Q: The target is peptidase inhibitor I78 from Erythrobacteraceae, possibly just one domain: MASTAGNGADRAEAVPPPSNAMVCDAAPAQSFAGRGADQAVGDAILKASGARSLRWGPPNSAWTMDYREDRVNVRYDAQMIITDITCG

The starting binder is a nanobody: QVQLVETGGGSVQAGDSLTLSCAASERISSLLSIGWYRQVPGKEREPVAALVIFFNEANYADSVEGRFTISRDNAKNTMYLRMSSLKPEDTAVYYCAANRKDSYGELYDYWGQGTQVTVSS

Backbone model:
Amino acid sequence: MASTAGNGADRAEAVPPPSNAMVCDAAPAQSFAGRGADQAVGDAILKASGARSLRWGPPNSAWTMDYREDRVNVRYDAQMIITDITCG
Amino acid sequence: QVQLVETGGGSVQAGDSLTLSCAASERISSLLSIGWYRQVPGKEREPVAALVIFFNEANYADSVEGRFTISRDNAKNTMYLRMSSLKPEDTAVYYCAANRKDSYGELYDYWGQGTQVTVSS
């Protein structure tokens, strides 16, 4: 088993992943939901999720339909309040 | 109401570059996001690139990342999609789109009429 997540349940897919796999986990970042969207909060979300990149989702905008395991997606509403934090 | 007009489409050869323009009737700085989408007949419209105005952050579909660049010129109220290393698979009608918030906080989507890009092998 590679050095990535290993509590008897990981990947099935992402095994010996490369030595620097930055797999997004949105759970540690959920406390940021409800916060104002700004760059500092975005940086904190990126760090908490372990993702390589962050994608902002303004209200009612369409994203690509691709999936990236190393990206955290952060949507916000018209009042600039973070509403959704997800991986993909 | 935001009006969007695409120009710059055309026929080119694989490997060529082409830049699309999208002129907006309002200041680009007042928009929430701008983006480019494309559609091949018989298929669903797919997002290609988006620029989140507040964060000045560009996002791209996997199929075009590294080849396409979205940008804007606020003085001209125009956004651009620079497409390089074009492939026949990039053949599509390209649309620009924008999201705007009105004075009451309601959200609206606006779309251009589209411009054809044809890439021959």
């Amino acid at each position: 088993m590679a050095s990535t997540a290993g509590n008897g349940a990981d990947r099935a897919e992402a095994v010996p992943p490369p030595s620097n796999a930055m797999v997004c986990d949105a759970a540690p970042a959920q406390s940021f939901a409800g916060r104002g969207a700004d760059q500092a909060v975005g940086d904190a979300i990126l760090k908490a999720s372990g993702a390589r990149s962050l994608r902002w989702g303004p209200p009612n905008s369409a994203w690509t339909m691709d999936y990236r395991e190393d990206r955290v997606n952060v949507r916000y509403d018209a009042q600039m309040i973070i509403t959704d934090i997800t991986c993909g | 109401q935001v009006q969007l007009v695409e120009t710059g489409g055309g026929s080119v050869q694989a490997g060529d570059s082409l830049t699309l323009s999208c002129a907006a009737s309002e200041r680009i700085s007042s928009l929430l996001s701008i983006g480019w989408y494309r559609q091949v007949p018989g298929k669903e419209r797919e997002p290609v690139a988006a620029l989140v105005i507040f964060f000045n952050e560009a996002n791209y579909a996997d199929s075009v990342e590294g080849r396409f660049t979205i940008s804007r010129d606020n003085a001209k109220n125009t956004m651009y999609l620079r497409m390089s290393s074009l492939k026949p698979e990039d053949t599509a009608v390209y649309y620009c789109a924008a999201n705007r918030k009105d004075s009451y906080g309601e959200l609206y989507d606006y779309w251009g009429q589209g411009t054809q890009v044809t890439v021959s092998s």

Where do they meet?

A: Numbering each chain sequentially, the binder's CDR2 lies against the target's strand around Arg55 and Trp56, reaching Tyr76 and Met80. CDR1 and CDR3 meet the target's Pro59 loop, and the framework extends to its Thr64, Asp66 and Arg68. All structures and binding changes here are computed predictions, unconfirmed by measurement.

Q: One mutant has leucine in place of the binder's Ser33, which grazes the target's Pro58 and Ser61, and valine in place of Asp109, which hydrogen-bonds to the target's Asn60. What is the predicted consequence?

A: Reduced binding, with no dependable pose. Crowding at 33 or the lost polar group at 109 could be responsible. The starting sequence remains the working design.

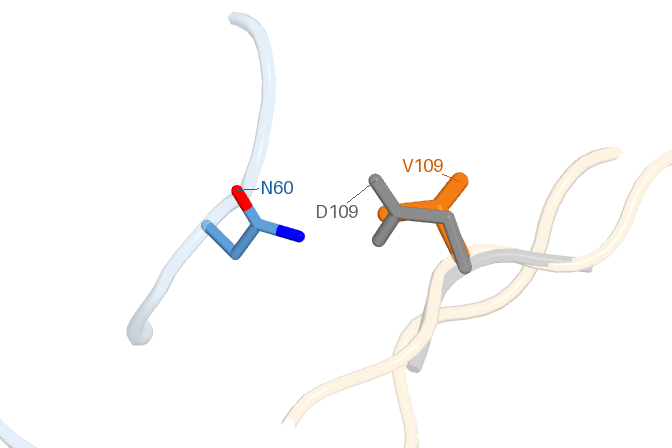
Valine (new, orange) in place of Asp109 (old, gray), overlaid on the earlier pose beside Asn60 (target, blue). Each close-up shows one of several predicted models, with close polar atoms joined by dashes; the text goes by what most predictions agree on, which may be fewer bonds.

Q: Take isoleucine in place of Leu32, which rests on the target's Pro59, and serine in place of Asp109, the partner of its Asn60. True or false: the predictions favor this mutant.

A: True, and it becomes the working design. Ile32 meets both Pro58 and Pro59, while Ser109 only skims Asn60. Elsewhere, the binder's Asn99 settles against Asn60, but its Tyr37 and Val52 give up packing against the target's Ala62 and Trp56, respectively. Covering the nonpolar proline rings may help, though neither swap is isolated.

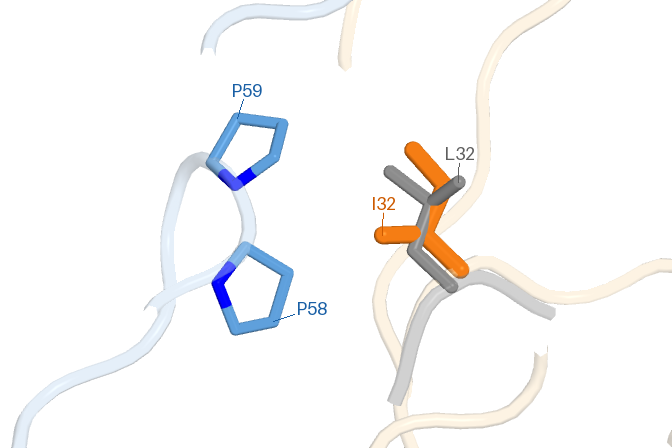
Isoleucine in place of Leu32, with the target's Pro58 and Pro59.

Q: Consider serine in place of Phe55, which nestles among the target's Ala37, Asp38, Trp56 and Tyr76. Is this a poorer predicted binder?

A: Yes, far poorer, and it is dropped. No reliable complex emerges, probably because a small polar side chain cannot fill that partly aromatic pocket.

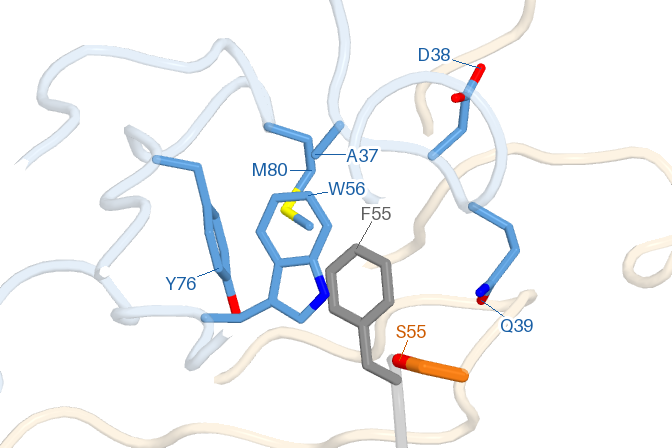
Serine in place of Phe55, with target residues including Trp56 and Tyr76.

Q: Now leucine in place of Ile32, on the target's prolines, and arginine in place of Glu57, which lies against the target's Trp56 and hydrogen-bonds to its backbone. What net effect is expected?

A: A large loss, with the pose uncertain, so neither stays. Arginine might be repelled by the target's Arg55, but the return to Leu32 may also contribute.

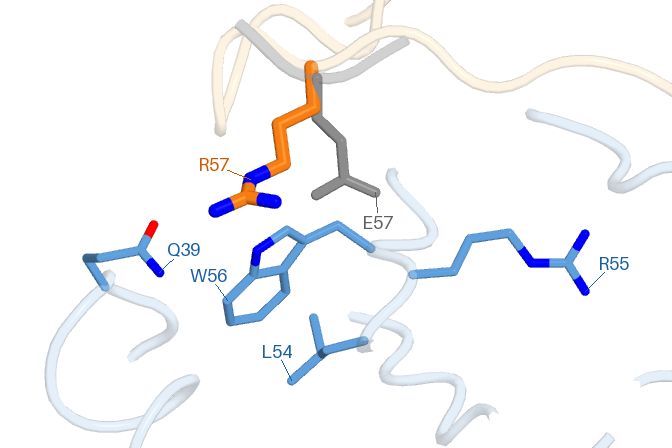
Arginine in place of Glu57, overlaid on the earlier pose near the target's Arg55 and Trp56.

Q: Take glutamine in place of Asn59, which leans on the target's Arg55, and phenylalanine in place of Ser109, which skims its Asn60. True or false: this costs predicted binding.

A: False; it gains, and both swaps enter the working design. Gln59 keeps Arg55 and adds a hydrogen bond to the target's Trp56 backbone, plausibly through its longer reach. Phe109 hardly engages Asn60, and the binder's Asn99 leaves Asn60 and hydrogen-bonds to the target's Pro59 backbone. This pair alone cannot apportion the credit.

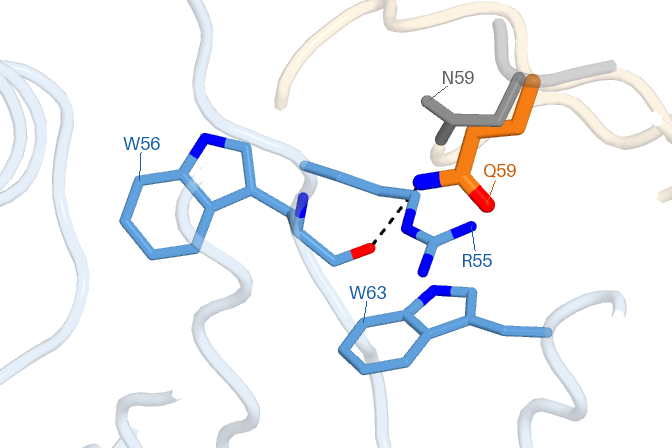
Glutamine in place of Asn59, with the target's Arg55, Trp56 and Trp63.

Q: Phe54 touches the target's Met80, as Phe55 now does from its pocket. What is predicted for asparagine in place of Phe54 and glycine in place of Phe55?

A: Greatly reduced binding and no trustworthy pose, so the mutant is discarded. Removing both rings presumably leaves that hydrophobic patch uncovered.

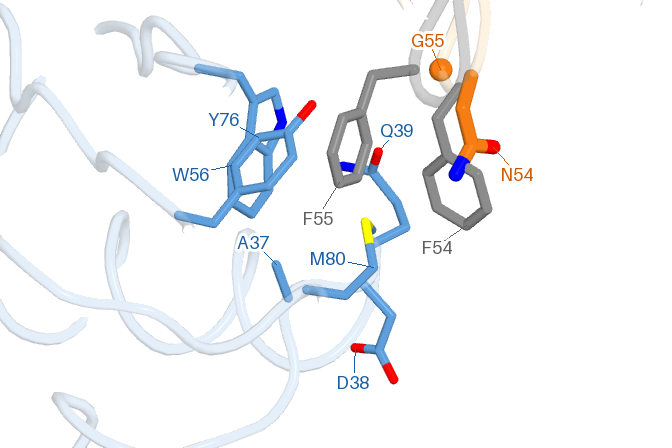
Asparagine and glycine in place of Phe54 and Phe55, overlaid on the earlier pose near the target's Trp56, Tyr76 and Met80.

Q: In CDR3, Asn99 hydrogen-bonds to the target's Pro59 backbone, while Lys101 lies against its Ala78 and bonds to the backbone there. True or false: arginine in place of Asn99 with valine in place of Lys101 should favor binding.

A: False; the pair is predicted to disfavor it strongly and is rejected. The pose is unresolved. Arginine may be too long, and valine's side chain cannot hydrogen-bond, but their effects are inseparable here.

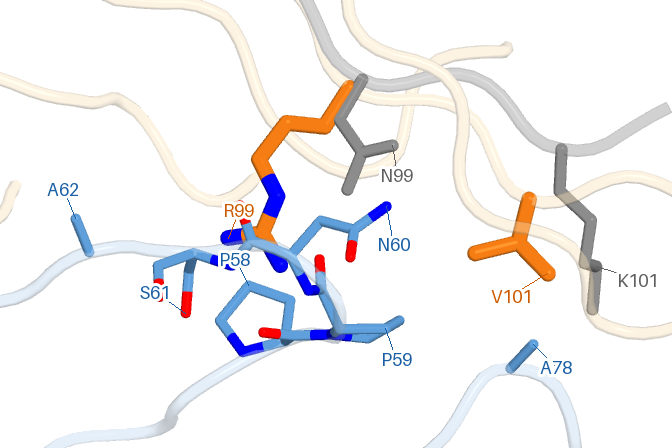
Arginine and valine in place of Asn99 and Lys101, overlaid on the earlier pose near the target's Pro59, Asn60 and Ala78.

Q: Take isoleucine in place of Phe54, against the target's Met80, and tyrosine in place of Phe109, at the fringe of its Asn60. Is the modelled binder poorer?

A: Yes, so the working design stands. Ile54 still meets Met80 and Tyr109 stays peripheral, so the contacts do not explain the loss.

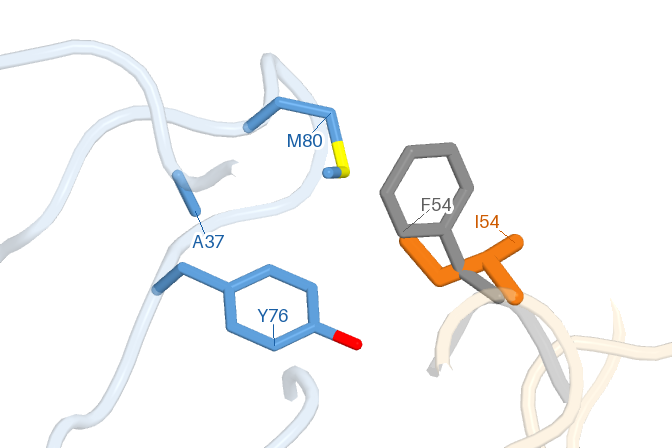
Isoleucine in place of Phe54, with the target's Ala37, Tyr76 and Met80.

Q: What net effect is computed for leucine in place of Phe55, the ring in the target's Trp56 and Tyr76 pocket?

A: A large loss, and Phe55 stays. The binder adopts a different pose, with Leu55 touching only Trp56. Hydrophobicity alone seems insufficient without the broad, flat ring.

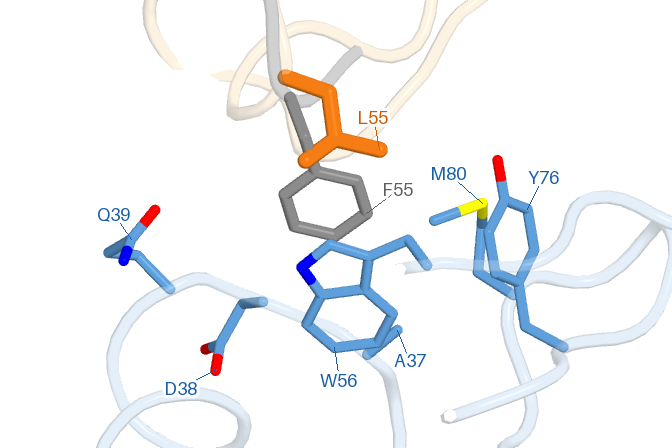
Leucine in place of Phe55, with target residues including Trp56, Tyr76 and Met80.

Q: Gln59 contacts the target's Arg55 and the backbone of its Trp56. True or false: asparagine in place of Gln59 would cost predicted binding.

A: True, a great deal, and no credible pose remains. Gln59 is kept. This single reversal supports its role in the earlier gain, perhaps because the longer amide fits the strand better.

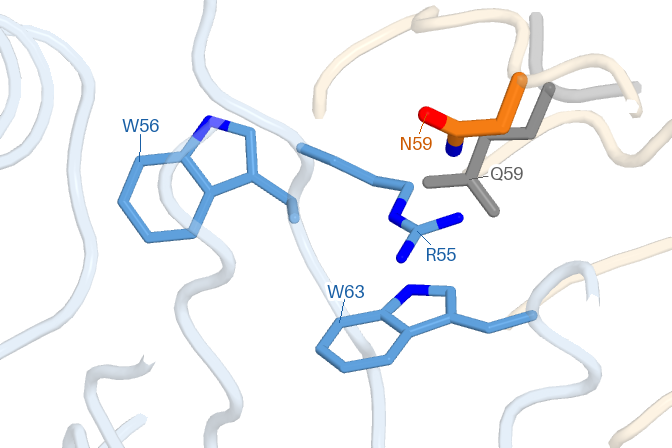
Asparagine in place of Gln59, with the target's Arg55, Trp56 and Trp63.

Q: Glu57 rests on the target's Trp56 and bonds to its backbone. What is the expected consequence of glutamine in place of Glu57?

A: Enhanced binding, making this the working design. Gln57 no longer packs against Trp56 but hydrogen-bonds to the target's backbone at both Leu54 and Trp56. A neutral amide can donate to backbone carbonyls, which a carboxylate cannot, and that likely helps.

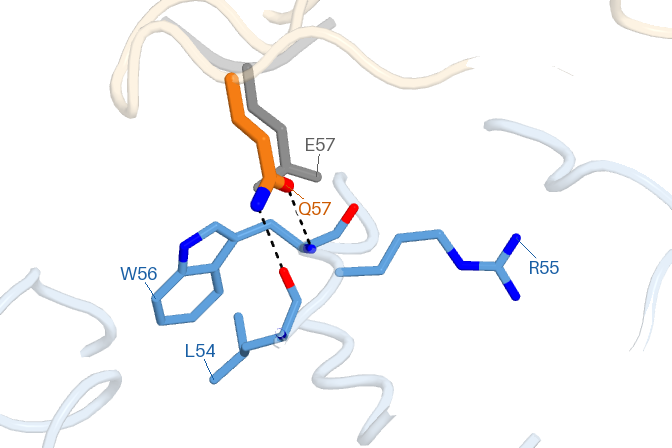
Glutamine in place of Glu57, with the target's Leu54, Arg55 and Trp56.

Q: Take glutamate in place of that strand-bonded Gln57, and isoleucine in place of Leu107, which covers the target's Pro59, Asn60 and Ala78. True or false: the predictions favor this.

A: False; they strongly disfavor it, and neither swap is kept. Glu57 returns to packing against Trp56 without the Leu54 bond, and Ile107 loses Asn60. Undoing the previous gain probably matters, leaving isoleucine's share unclear.

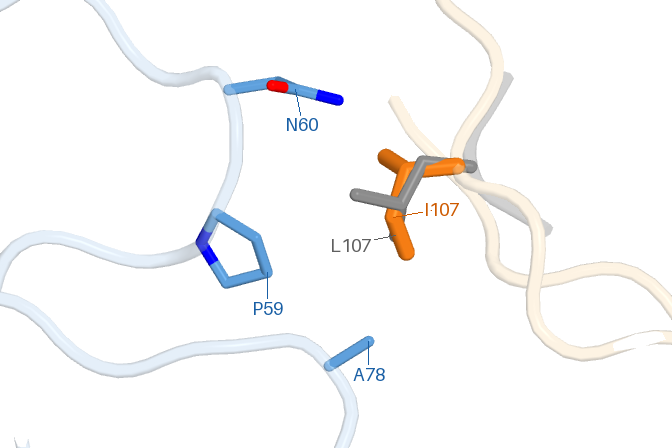
Isoleucine in place of Leu107, with the target's Pro59, Asn60 and Ala78.

Q: With Gln57 present, consider asparagine in place of Gln59, which still contacts the target's Arg55 and Trp56. Is this a poorer predicted binder?

A: Yes, though less drastically than before, and Gln59 stays. Asn59 makes the same contacts, so they do not account for the drop. Gln57 may help hold the pose.

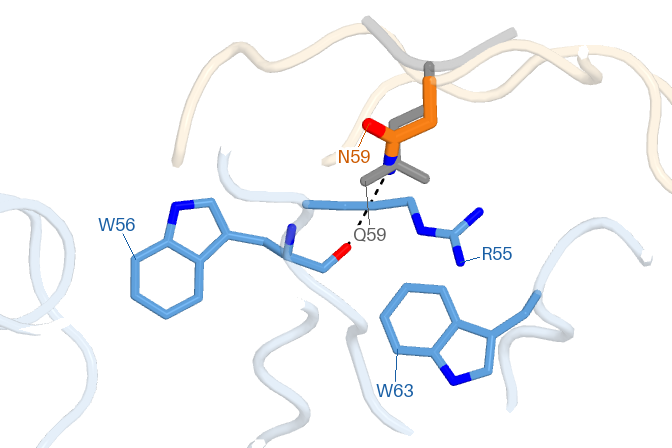
Asparagine in place of Gln59, beside the target's Arg55, Trp56 and Trp63.

Q: Also alongside Gln57, what net effect is predicted for leucine in place of Phe55, still seated in the target's pocket?

A: A large loss, with no convincing pose, so Phe55 remains. The added strand bond apparently cannot compensate for the missing ring.

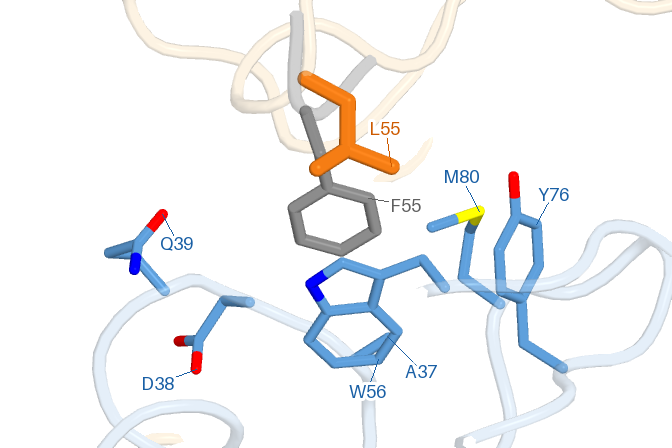
Leucine in place of Phe55, near the target's Ala37, Trp56 and Tyr76.

Q: Take serine in place of Phe54, on the target's Met80, and tyrosine in place of Phe109, just reaching its Asn60. True or false: this costs modelled binding.

A: True, and it is set aside. Ser54 only brushes the target's Tyr76 and Met80, while Tyr109 remains marginal. Lost hydrophobic cover is plausible, but Tyr109 also accompanied Ile54 and could contribute to both losses.

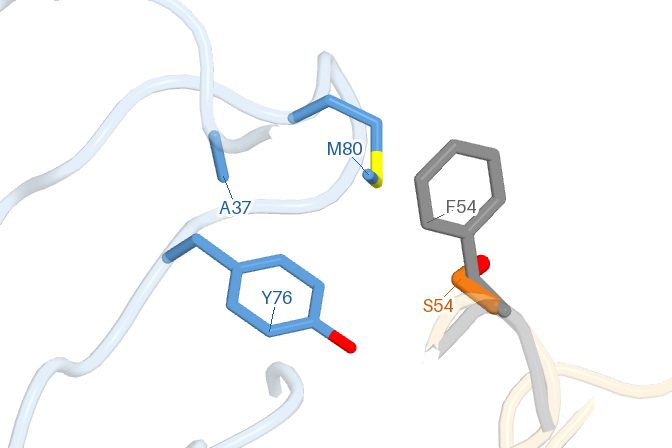
Serine in place of Phe54, with the target's Ala37, Tyr76 and Met80.

Q: Val52 touches the target's Pro58, and Phe55 fills its pocket. What is predicted for tryptophan in place of Val52 with valine in place of Phe55?

A: Sharply reduced binding and no well-defined pose, so neither is kept. Valine probably underfills the pocket, and tryptophan may crowd the loop, though it never appears alone.

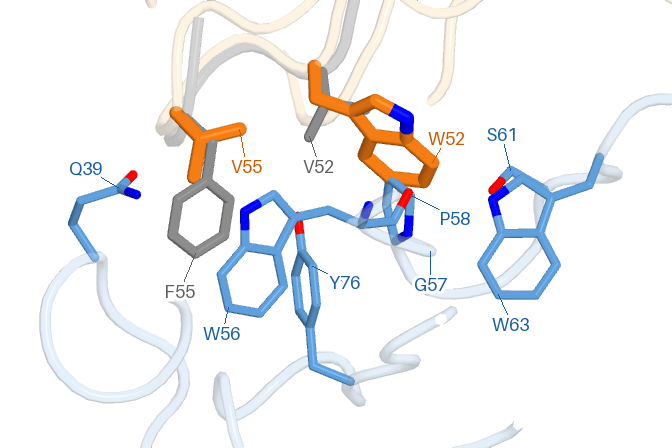
Tryptophan and valine in place of Val52 and Phe55, overlaid on the earlier pose near the target's Trp56, Pro58 and Tyr76.

Q: Which design is best overall?

A: The one carrying Ile32, Gln57, Gln59 and Phe109, predicted to bind far better than the start, with a confidently modelled interface: QVQLVETGGGSVQAGDSLTLSCAASERISSLISIGWYRQVPGKEREPVAALVIFFNQAQYADSVEGRFTISRDNAKNTMYLRMSSLKPEDTAVYYCAANRKDSYGELYFYWGQGTQVTVSS

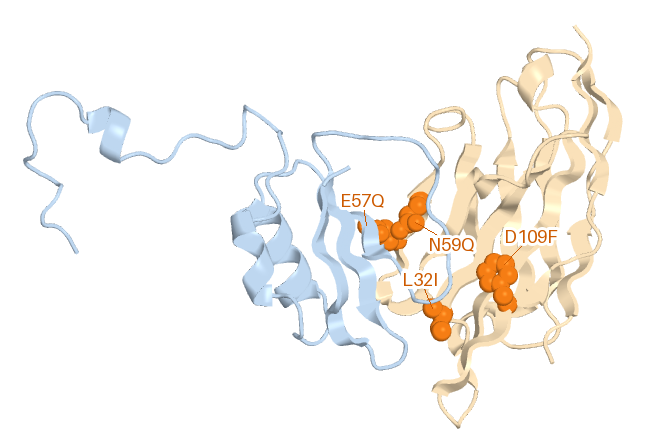
The final complex, target pale blue and binder pale orange, with side chains that differ from the start as orange spheres.

Q: What does this target want from a binder?

A: The predictions favor phenylalanine at binder position 55, filling the pocket around the target's Trp56 and Tyr76, and glutamines at 57 and 59, bonding to the adjoining strand's backbone. Single swaps support all three.

With less certainty, they favor Phe54 against the target's Met80, nonpolar Ile32, Val52 and Leu107 over its proline loop, and hydrogen-bonding Asn99 and Lys101 at its Pro59 and Ala78. The binder's Asp62 and Glu65 form salt bridges with the target's Arg68 but are untested, and position 109 contributes little direct contact.

The predictions argue against smaller, nonaromatic residues at 55, a charged side chain at 57, and shortening the amide at 59.